The target is an AraC/XylS-type helix-turn-helix domain protein from Enterobacterales, with the sequence: MAEVQTAEQAVLCLQLEQRLRKDDLFLDSNLTLNLLARKAGTPARHISRAINATYYCNVSQWINGFRIRHAQQLLSSSSLSVTEVMLASGFTTKSNFNREFLRISGLTPSAFRQQANLAKPPEIP

The starting design is an 82-residue minibinder with the sequence: SIRRQIRQVKRELKKLSKKLAVLDKLLSEAEDDGDPKQLAKVMAKIIVAGNAHEAASDELYELNWALEDAIAANGGNADNVD

Folding the sequences together gives this model.
Amino acid sequence: MAEVQTAEQAVLCLQLEQRLRKDDLFLDSNLTLNLLARKAGTPARHISRAINATYYCNVSQWINGFRIRHAQQLLSSSSLSVTEVMLASGFTTKSNFNREFLRISGLTPSAFRQQANLAKPPEIP
Amino acid sequence: SIRRQIRQVKRELKKLSKKLAVLDKLLSEAEDDGDPKQLAKVMAKIIVAGNAHEAASDELYELNWALEDAIAANGGNADNVD
């Protein structure tokens, strides 16, 4: 069942997002809920409850949203391989990366890149 | 008991992690082979196993907090909490 969000939870979520983006913490493959809690000065259980009440997902899914949006940008703007994009986005396994990418984007990483490339004029040497 | 459920979920997570590691290798092989039918088959298995792993991870998280709550209700004494 979804929890009822409080004003304190909403403020906490905004602060957590700022922390997660600072120094690209969301890209750290070693990031854990406990590490985030320590950096935010907030108990881990409070973080988990606030994310669930606000975004209706767990903390891992919430972090992966930021990571996949970063991966989408790299696929569109660079010639990095899909594996290099995965690693640069904080993922350590192809299965997790592909599952989360499909869940968030509706496309595989390769299909996403192909679609993005078709929308751009080719570069002329 | 809470502790027994935790052990069971941890065992399930270990099994799913091993399965996902195998599927990760099969995914790389299907990508290298350029076999779209095999790629789709492996991805379907990844979705099923990955969703099960996520559900089990959420269950473990809640069980760990249930254990913490039971310990607090027992005055902080973990020895009598099952």

The site is mostly helical and rich in basic side chains. At one end, the binder's first helix sets Asp24, Leu27, Ser28 and Glu31 around target Lys94 and Ser95. Its second helix runs past target Asn98, Leu102 and Arg99, crosses a polar patch at target Asn58 and Gln61, and reaches target Leu33, Arg45 and Ser48. All structures and outcomes are computed predictions of the interface, untested by experiment. Each candidate is made from, and compared with, the best design so far, called the template.

The first candidate changes binder aspartate 69 to glutamine and is disfavored by the calculation. Asp69, on the second helix, forms a salt bridge with target Arg45, whereas the neutral glutamine finds no lasting partner. Binder Glu62 pairs with Arg45 instead, and binder Tyr61 loses contact with target Ser48. The substitute bridge apparently does not make up for these losses.

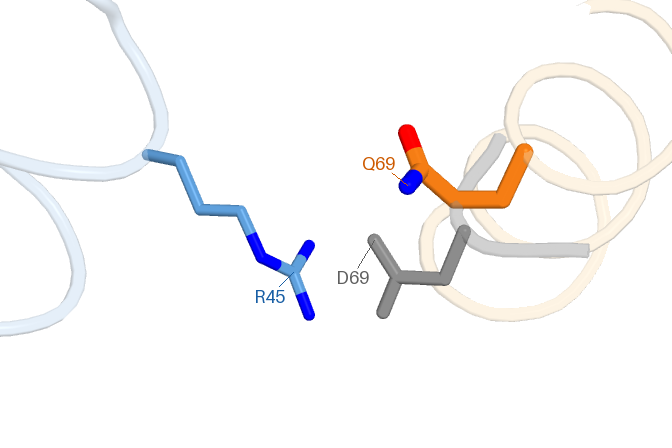
Aspartate 69 to glutamine beside target Arg45, with the old side chain in gray, the new one in orange and the target residue in blue. Each close-up shows one of several predicted models, with close polar atoms joined by dashes; the description keeps to bonds found in a majority of the models.

Mutating glutamate 31 to valine together with aspartate 58 to histidine gives a candidate far inferior by the score. In the template, binder Glu31 forms a salt bridge with target Lys94, and binder Asp58 hydrogen-bonds to target Asn58. The candidate cannot be placed reliably on the target. Removing acids that face a basic site is a plausible cause, although the two effects cannot be separated.

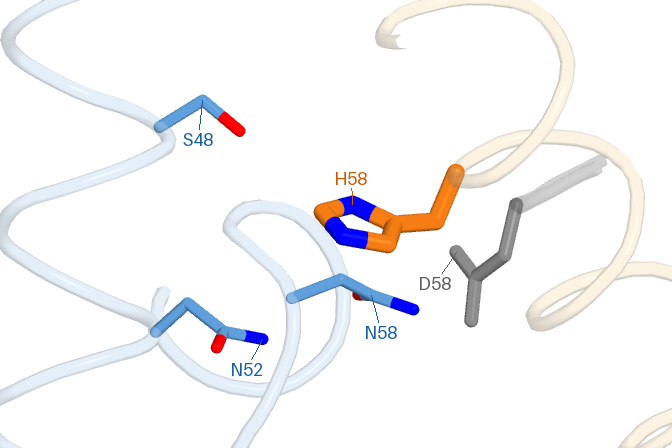
Aspartate 58 to histidine, with target Ser48, Asn52 and Asn58.

The calculation strongly disfavors glutamate 31 to lysine combined with asparagine 51 to proline. No dependable binding mode emerges. Lysine would put a positive charge beside target Lys94, while proline would remove the hydrogen bond from binder Asn51 to target Arg99 and could distort the second helix. Either might be enough to explain the result.

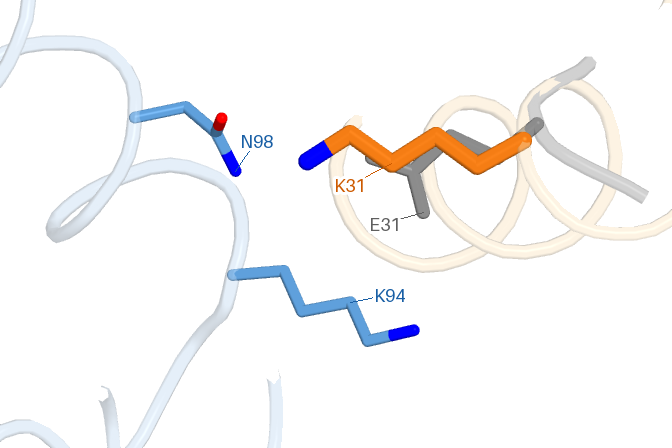
Glutamate 31 to lysine near target Lys94 and Asn98, with the candidate laid onto the template's pose.

Arginine 4 to glutamine, near the start of the binder's first helix, is favored by the calculation. Neither side chain makes a persistent contact with the target, though binder Asp58 now rests against target Asn58 as well as hydrogen-bonding to it. Less positive charge may suit a basic site, but the contacts offer no direct explanation. This candidate becomes the template.

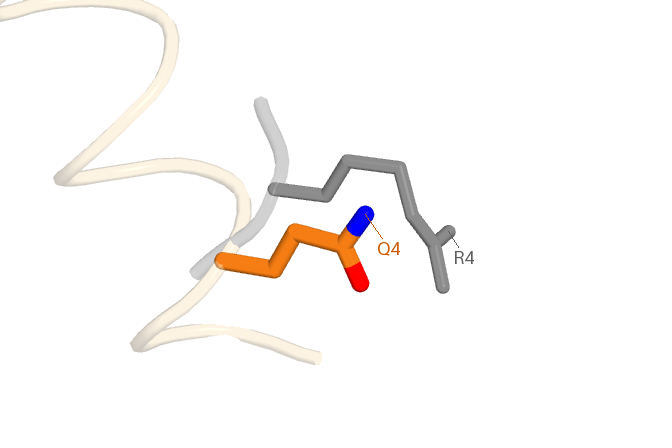
Arginine 4 to glutamine, with no target residue close enough to be drawn.

A candidate carrying isoleucine 46 to leucine and isoleucine 47 to leucine is far inferior by the score. In the template's second helix, Ile46 lies against target Ser95, and Ile47 only grazes target Arg99 and Leu102. With the leucines the binder shifts, so that both meet target Leu102 and Leu47 also reaches target Arg103. Binder Leu27, Ser28 and Glu31 all let go of target Lys94, with Leu27 and Glu31 moving to target Thr108. Leucine matches isoleucine in size but branches differently, which suggests that shape here helps set the binder's position.

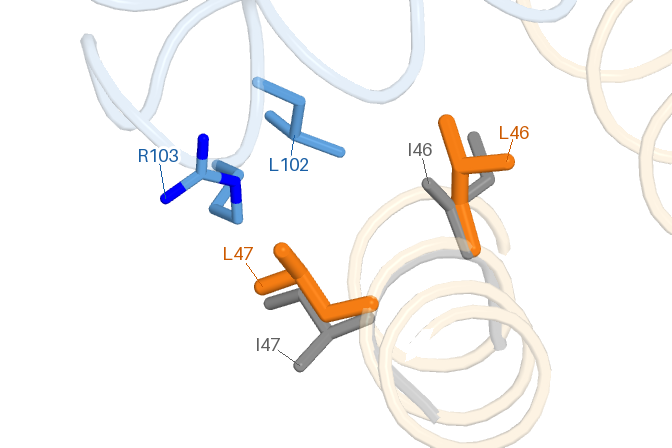
Isoleucines 46 and 47 to leucine beside target Leu102 and Arg103, with the old binder laid onto the new pose.

Asparagine 51 to tryptophan, paired with tryptophan 65 to phenylalanine, is disfavored by the calculation. Binder position 51 trades its hydrogen bond to target Arg99 for a glancing contact. Binder Phe65 still lies against target Ala44, Arg45 and Ser48 and keeps the backbone hydrogen bond to Arg45, but the smaller ring no longer reaches target Leu33. Both losses may contribute.

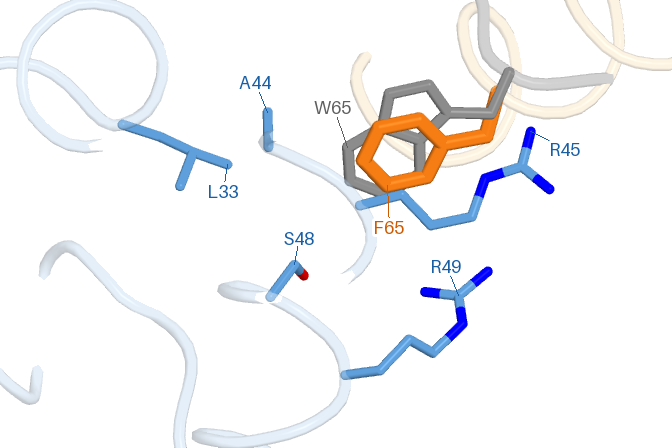
Tryptophan 65 to phenylalanine among target Leu33, Ala44, Arg45, Ser48 and Arg49.

Isoleucine 46 to valine leaves the score essentially unchanged. Valine is one carbon smaller but shares isoleucine's branching next to the backbone, and it preserves the contact with target Ser95. That seems sufficient in this background, but it brings no advantage, and the template keeps Ile46.

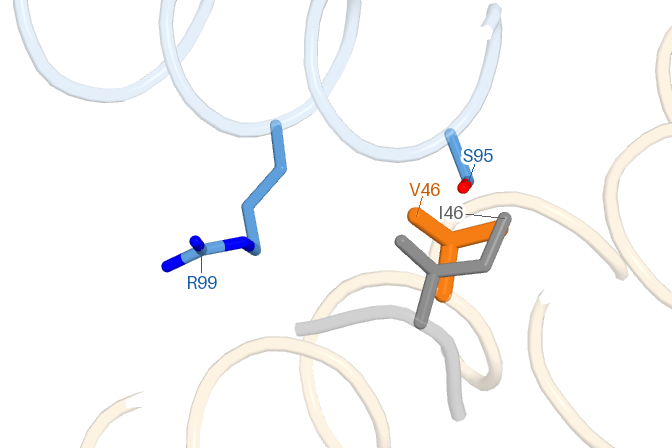
Isoleucine 46 to valine, with target Ser95 and Arg99.

The combination of lysine 10 to glutamine and alanine 56 to serine is superior by the score. These positions lie on the binder's first and second helices, respectively, and neither engages the target steadily before or after mutation. Removing another positive charge could help, but the contacts do not explain the gain and neither mutation can be credited alone. Both join Gln4 in the template.

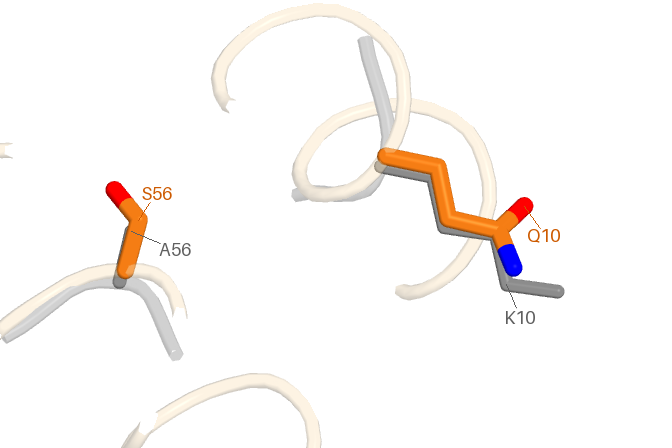
Lysine 10 to glutamine and alanine 56 to serine, with no target residue near enough to be shown.

Changing leucine 27 to glutamine and serine 28 to glutamate is heavily disfavored by the calculation. In the template, binder Leu27 presses against target Lys94 while binder Ser28 hydrogen-bonds to it, an arrangement suited to lysine's nonpolar stem and charged tip. The candidate has no convincing placement. Its longer polar side chains may disrupt that fit, and added negative charge is evidently no guarantee of improvement.

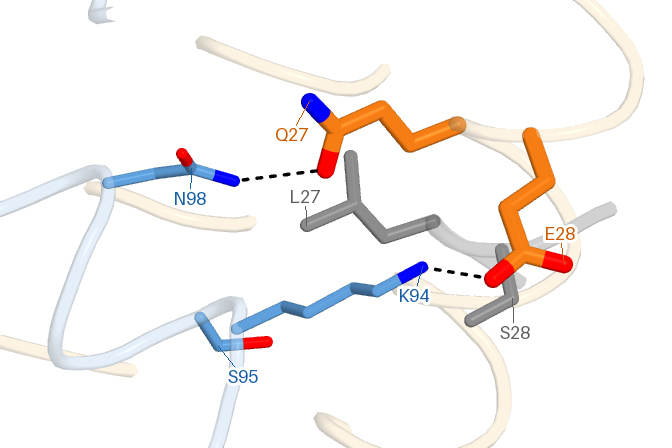
Leucine 27 to glutamine and serine 28 to glutamate, with target Lys94, Ser95 and Asn98.

Isoleucine 46 to valine, now made in the template containing Gln10 and Ser56, is inferior by the score. Val46 still touches target Ser95, and the differences appear farther along the helix. Binder Glu62 loses a salt bridge with target Arg49, and binder Trp65 loses target Leu33 and Ala44, while binder Tyr61 gains target Ser48. The smaller side chain may subtly alter how the helix sits. A mutation that is neutral in one background can thus be costly in another.

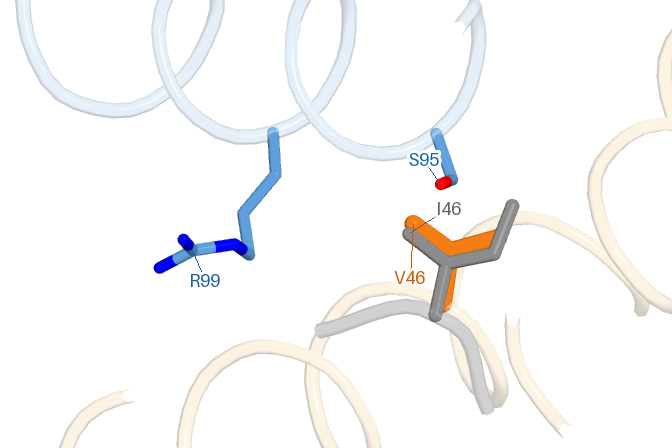
Isoleucine 46 to valine near target Ser95 and Arg99.

The calculation disfavors isoleucine 46 to valine together with isoleucine 47 to valine. Val46 maintains the contact with target Ser95, and Val47, like its predecessor, only brushes target Arg99 and Leu102. Binder Leu27 gains target Asn98 and binder Tyr61 gains target Ser48, but the same contacts of binder Glu62 and Trp65 disappear. Since Val46 alone produces those losses, there is no clear evidence against Val47.

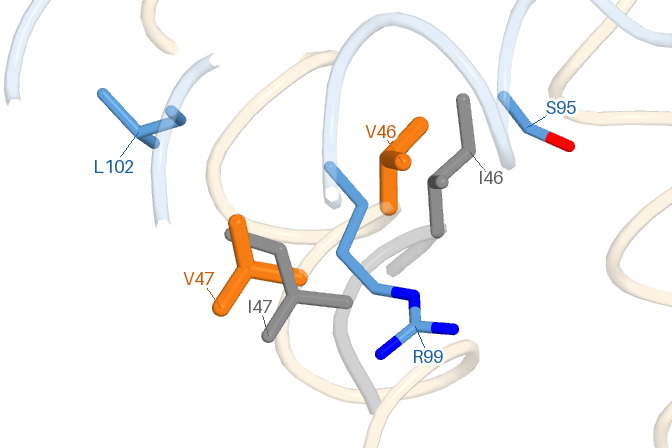
Isoleucines 46 and 47 to valine, with target Ser95, Arg99 and Leu102.

With asparagine 77 to aspartate, the candidate is about level with the template. The position lies in the binder's C-terminal loop, where neither residue holds on to the target. An extra negative charge here has no evident benefit and is not carried forward.

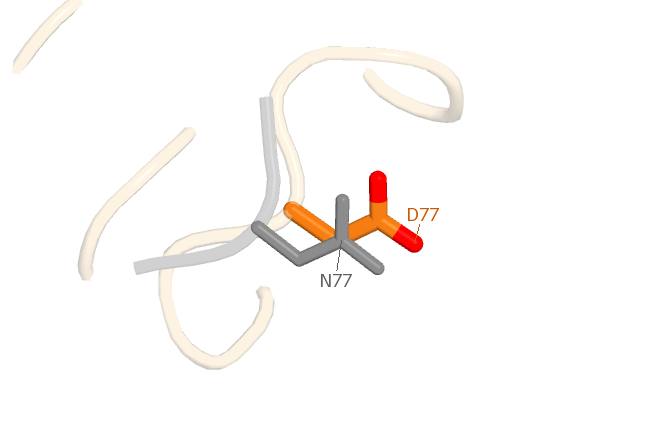
Asparagine 77 to aspartate, with no target residue close enough to be drawn.

The calculation is indifferent to aspartate 82 to proline. This is the binder's terminal residue, without a stable target contact in either form. Proline is presumably tolerated because there is no helix here to interrupt. The template retains Asp82.

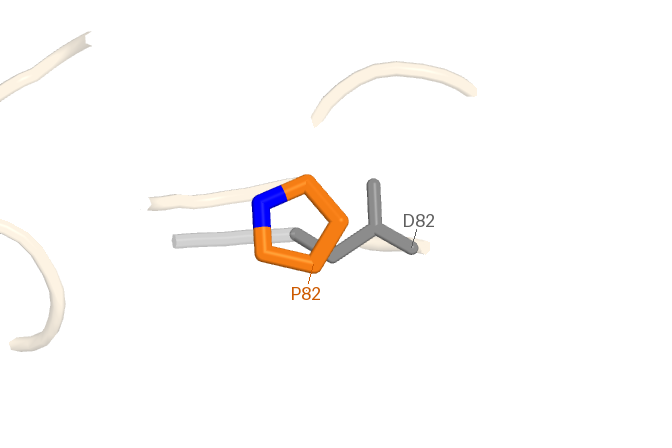
Aspartate 82 to proline, with no target residue near enough to be shown.

Isoleucine 46 to valine with asparagine 74 to histidine is inferior by the score. Binder position 74, late in the second helix, has no regular partner on the target as either residue, and Val46 stays against target Ser95. The changes at binder Tyr61, Glu62 and Trp65 repeat those seen with Val46 alone in this template, making the valine the likelier cause.

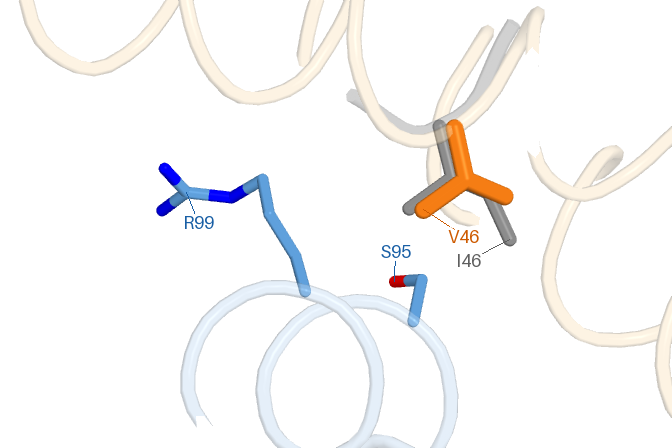
Isoleucine 46 to valine beside target Ser95 and Arg99.

A candidate combining isoleucine 47 to leucine with glycine 50 to aspartate is strongly disfavored by the calculation. In the template both positions lightly touch target Arg99, and Ile47 also skims target Leu102. Although an aspartate might be expected to pair with the arginine, no reliable complex is predicted. There may be too little room for a side chain at position 50, but Leu47, also present in the earlier shifted candidate, could equally be responsible.

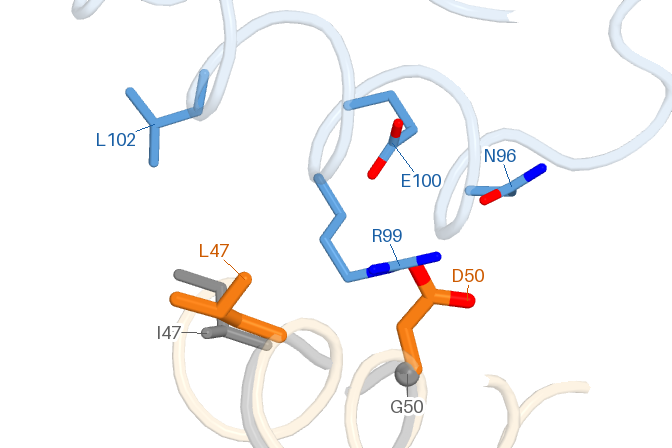
Glycine 50 to aspartate and isoleucine 47 to leucine near target Asn96, Arg99, Glu100 and Leu102, with the candidate laid onto the template's pose.

Tryptophan 65 to aspartate is far inferior by the score. Binder Trp65 spreads across target Leu33, Ala44, Arg45 and Ser48 and makes a backbone hydrogen bond to Arg45. Aspartate replaces all of this with a salt bridge to Arg45, and the bridge from binder Glu62 to target Arg49 is also lost. Broad aromatic coverage appears to be worth much more at this position than a charge pair.

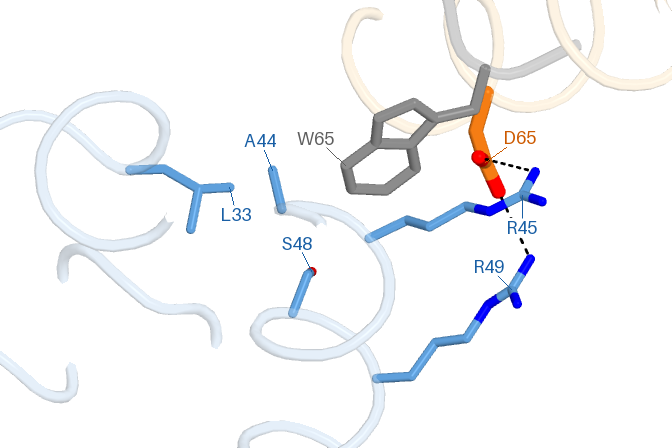
Tryptophan 65 to aspartate among target Leu33, Ala44, Arg45, Ser48 and Arg49.

The calculation disfavors aspartate 58 to asparagine by a wide margin. The binder's new amide still hydrogen-bonds to target Asn58 but no longer fits closely against it. Binder Glu62 also parts from target Arg49, and binder Trp65 from target Leu33 and Ala44. Because the two side chains are nearly the same size, the carboxylate's charge or hydrogen-bonding pattern probably helps seat this stretch of helix. The template keeps Asp58.

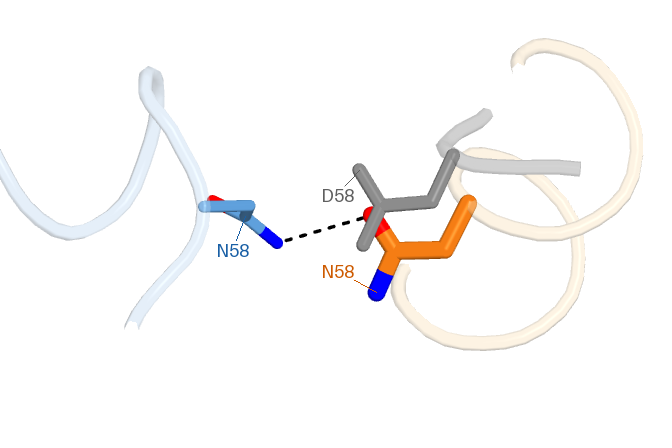
Binder aspartate 58 to asparagine, with target Asn58.

The best design overall carries arginine 4 to glutamine, lysine 10 to glutamine and alanine 56 to serine. It is superior to the starting design by the score, and its interface is predicted with confidence. Its sequence is: SIRQQIRQVQRELKKLSKKLAVLDKLLSEAEDDGDPKQLAKVMAKIIVAGNAHEASSDELYELNWALEDAIAANGGNADNVD

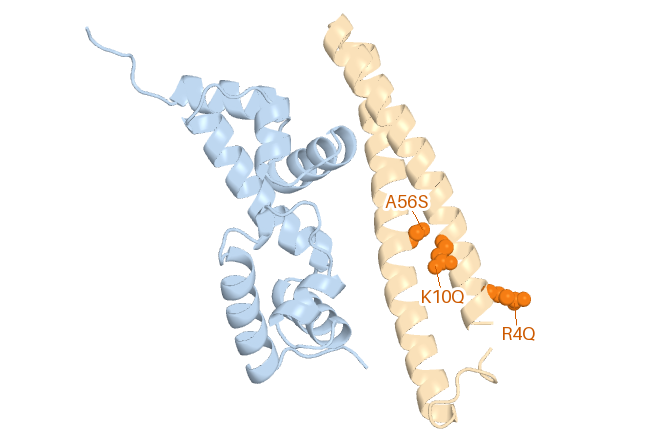
The final complex, with the target in pale blue, the binder in pale orange and the side chains that differ from the start as orange spheres.

For this target, the predictions favor a binder that meets the basic side chains with well-placed acids and fits nonpolar residues closely between them. On the first helix, that means nonpolar Leu27, small polar Ser28 and acidic Glu31 around target Lys94, with binder Asp24 hydrogen-bonding to target Ser95. On the second, binder Met43 and Ile46 lie against target Asn98 and Ser95, respectively, while binder Asn51 and Glu54 engage target Arg99, and Glu54 also hydrogen-bonds to target Asn58 and Gln61. Apart from Ile46, support for these residues comes only from paired mutations or modelled contacts. Single mutations give firmer support for an aspartate at binder position 58 facing target Asn58, a large aromatic ring at position 65 over target Leu33, Ala44, Arg45 and Ser48, and an acid at position 69 for target Arg45. Binder Glu62 and Glu68 add salt bridges to target Arg49 and Arg45, respectively.

The predictions disfavor neutralizing binder Asp58 or Asp69, exchanging Trp65 for a small acid, and shortening Ile46 in the final background. Paired mutations also argue for caution with leucines at binder positions 46 and 47, aspartate at 50, proline or tryptophan at 51, and changes to the group around target Lys94. The favored candidates leave the contact residues intact, and each removes a positive charge outside the interface.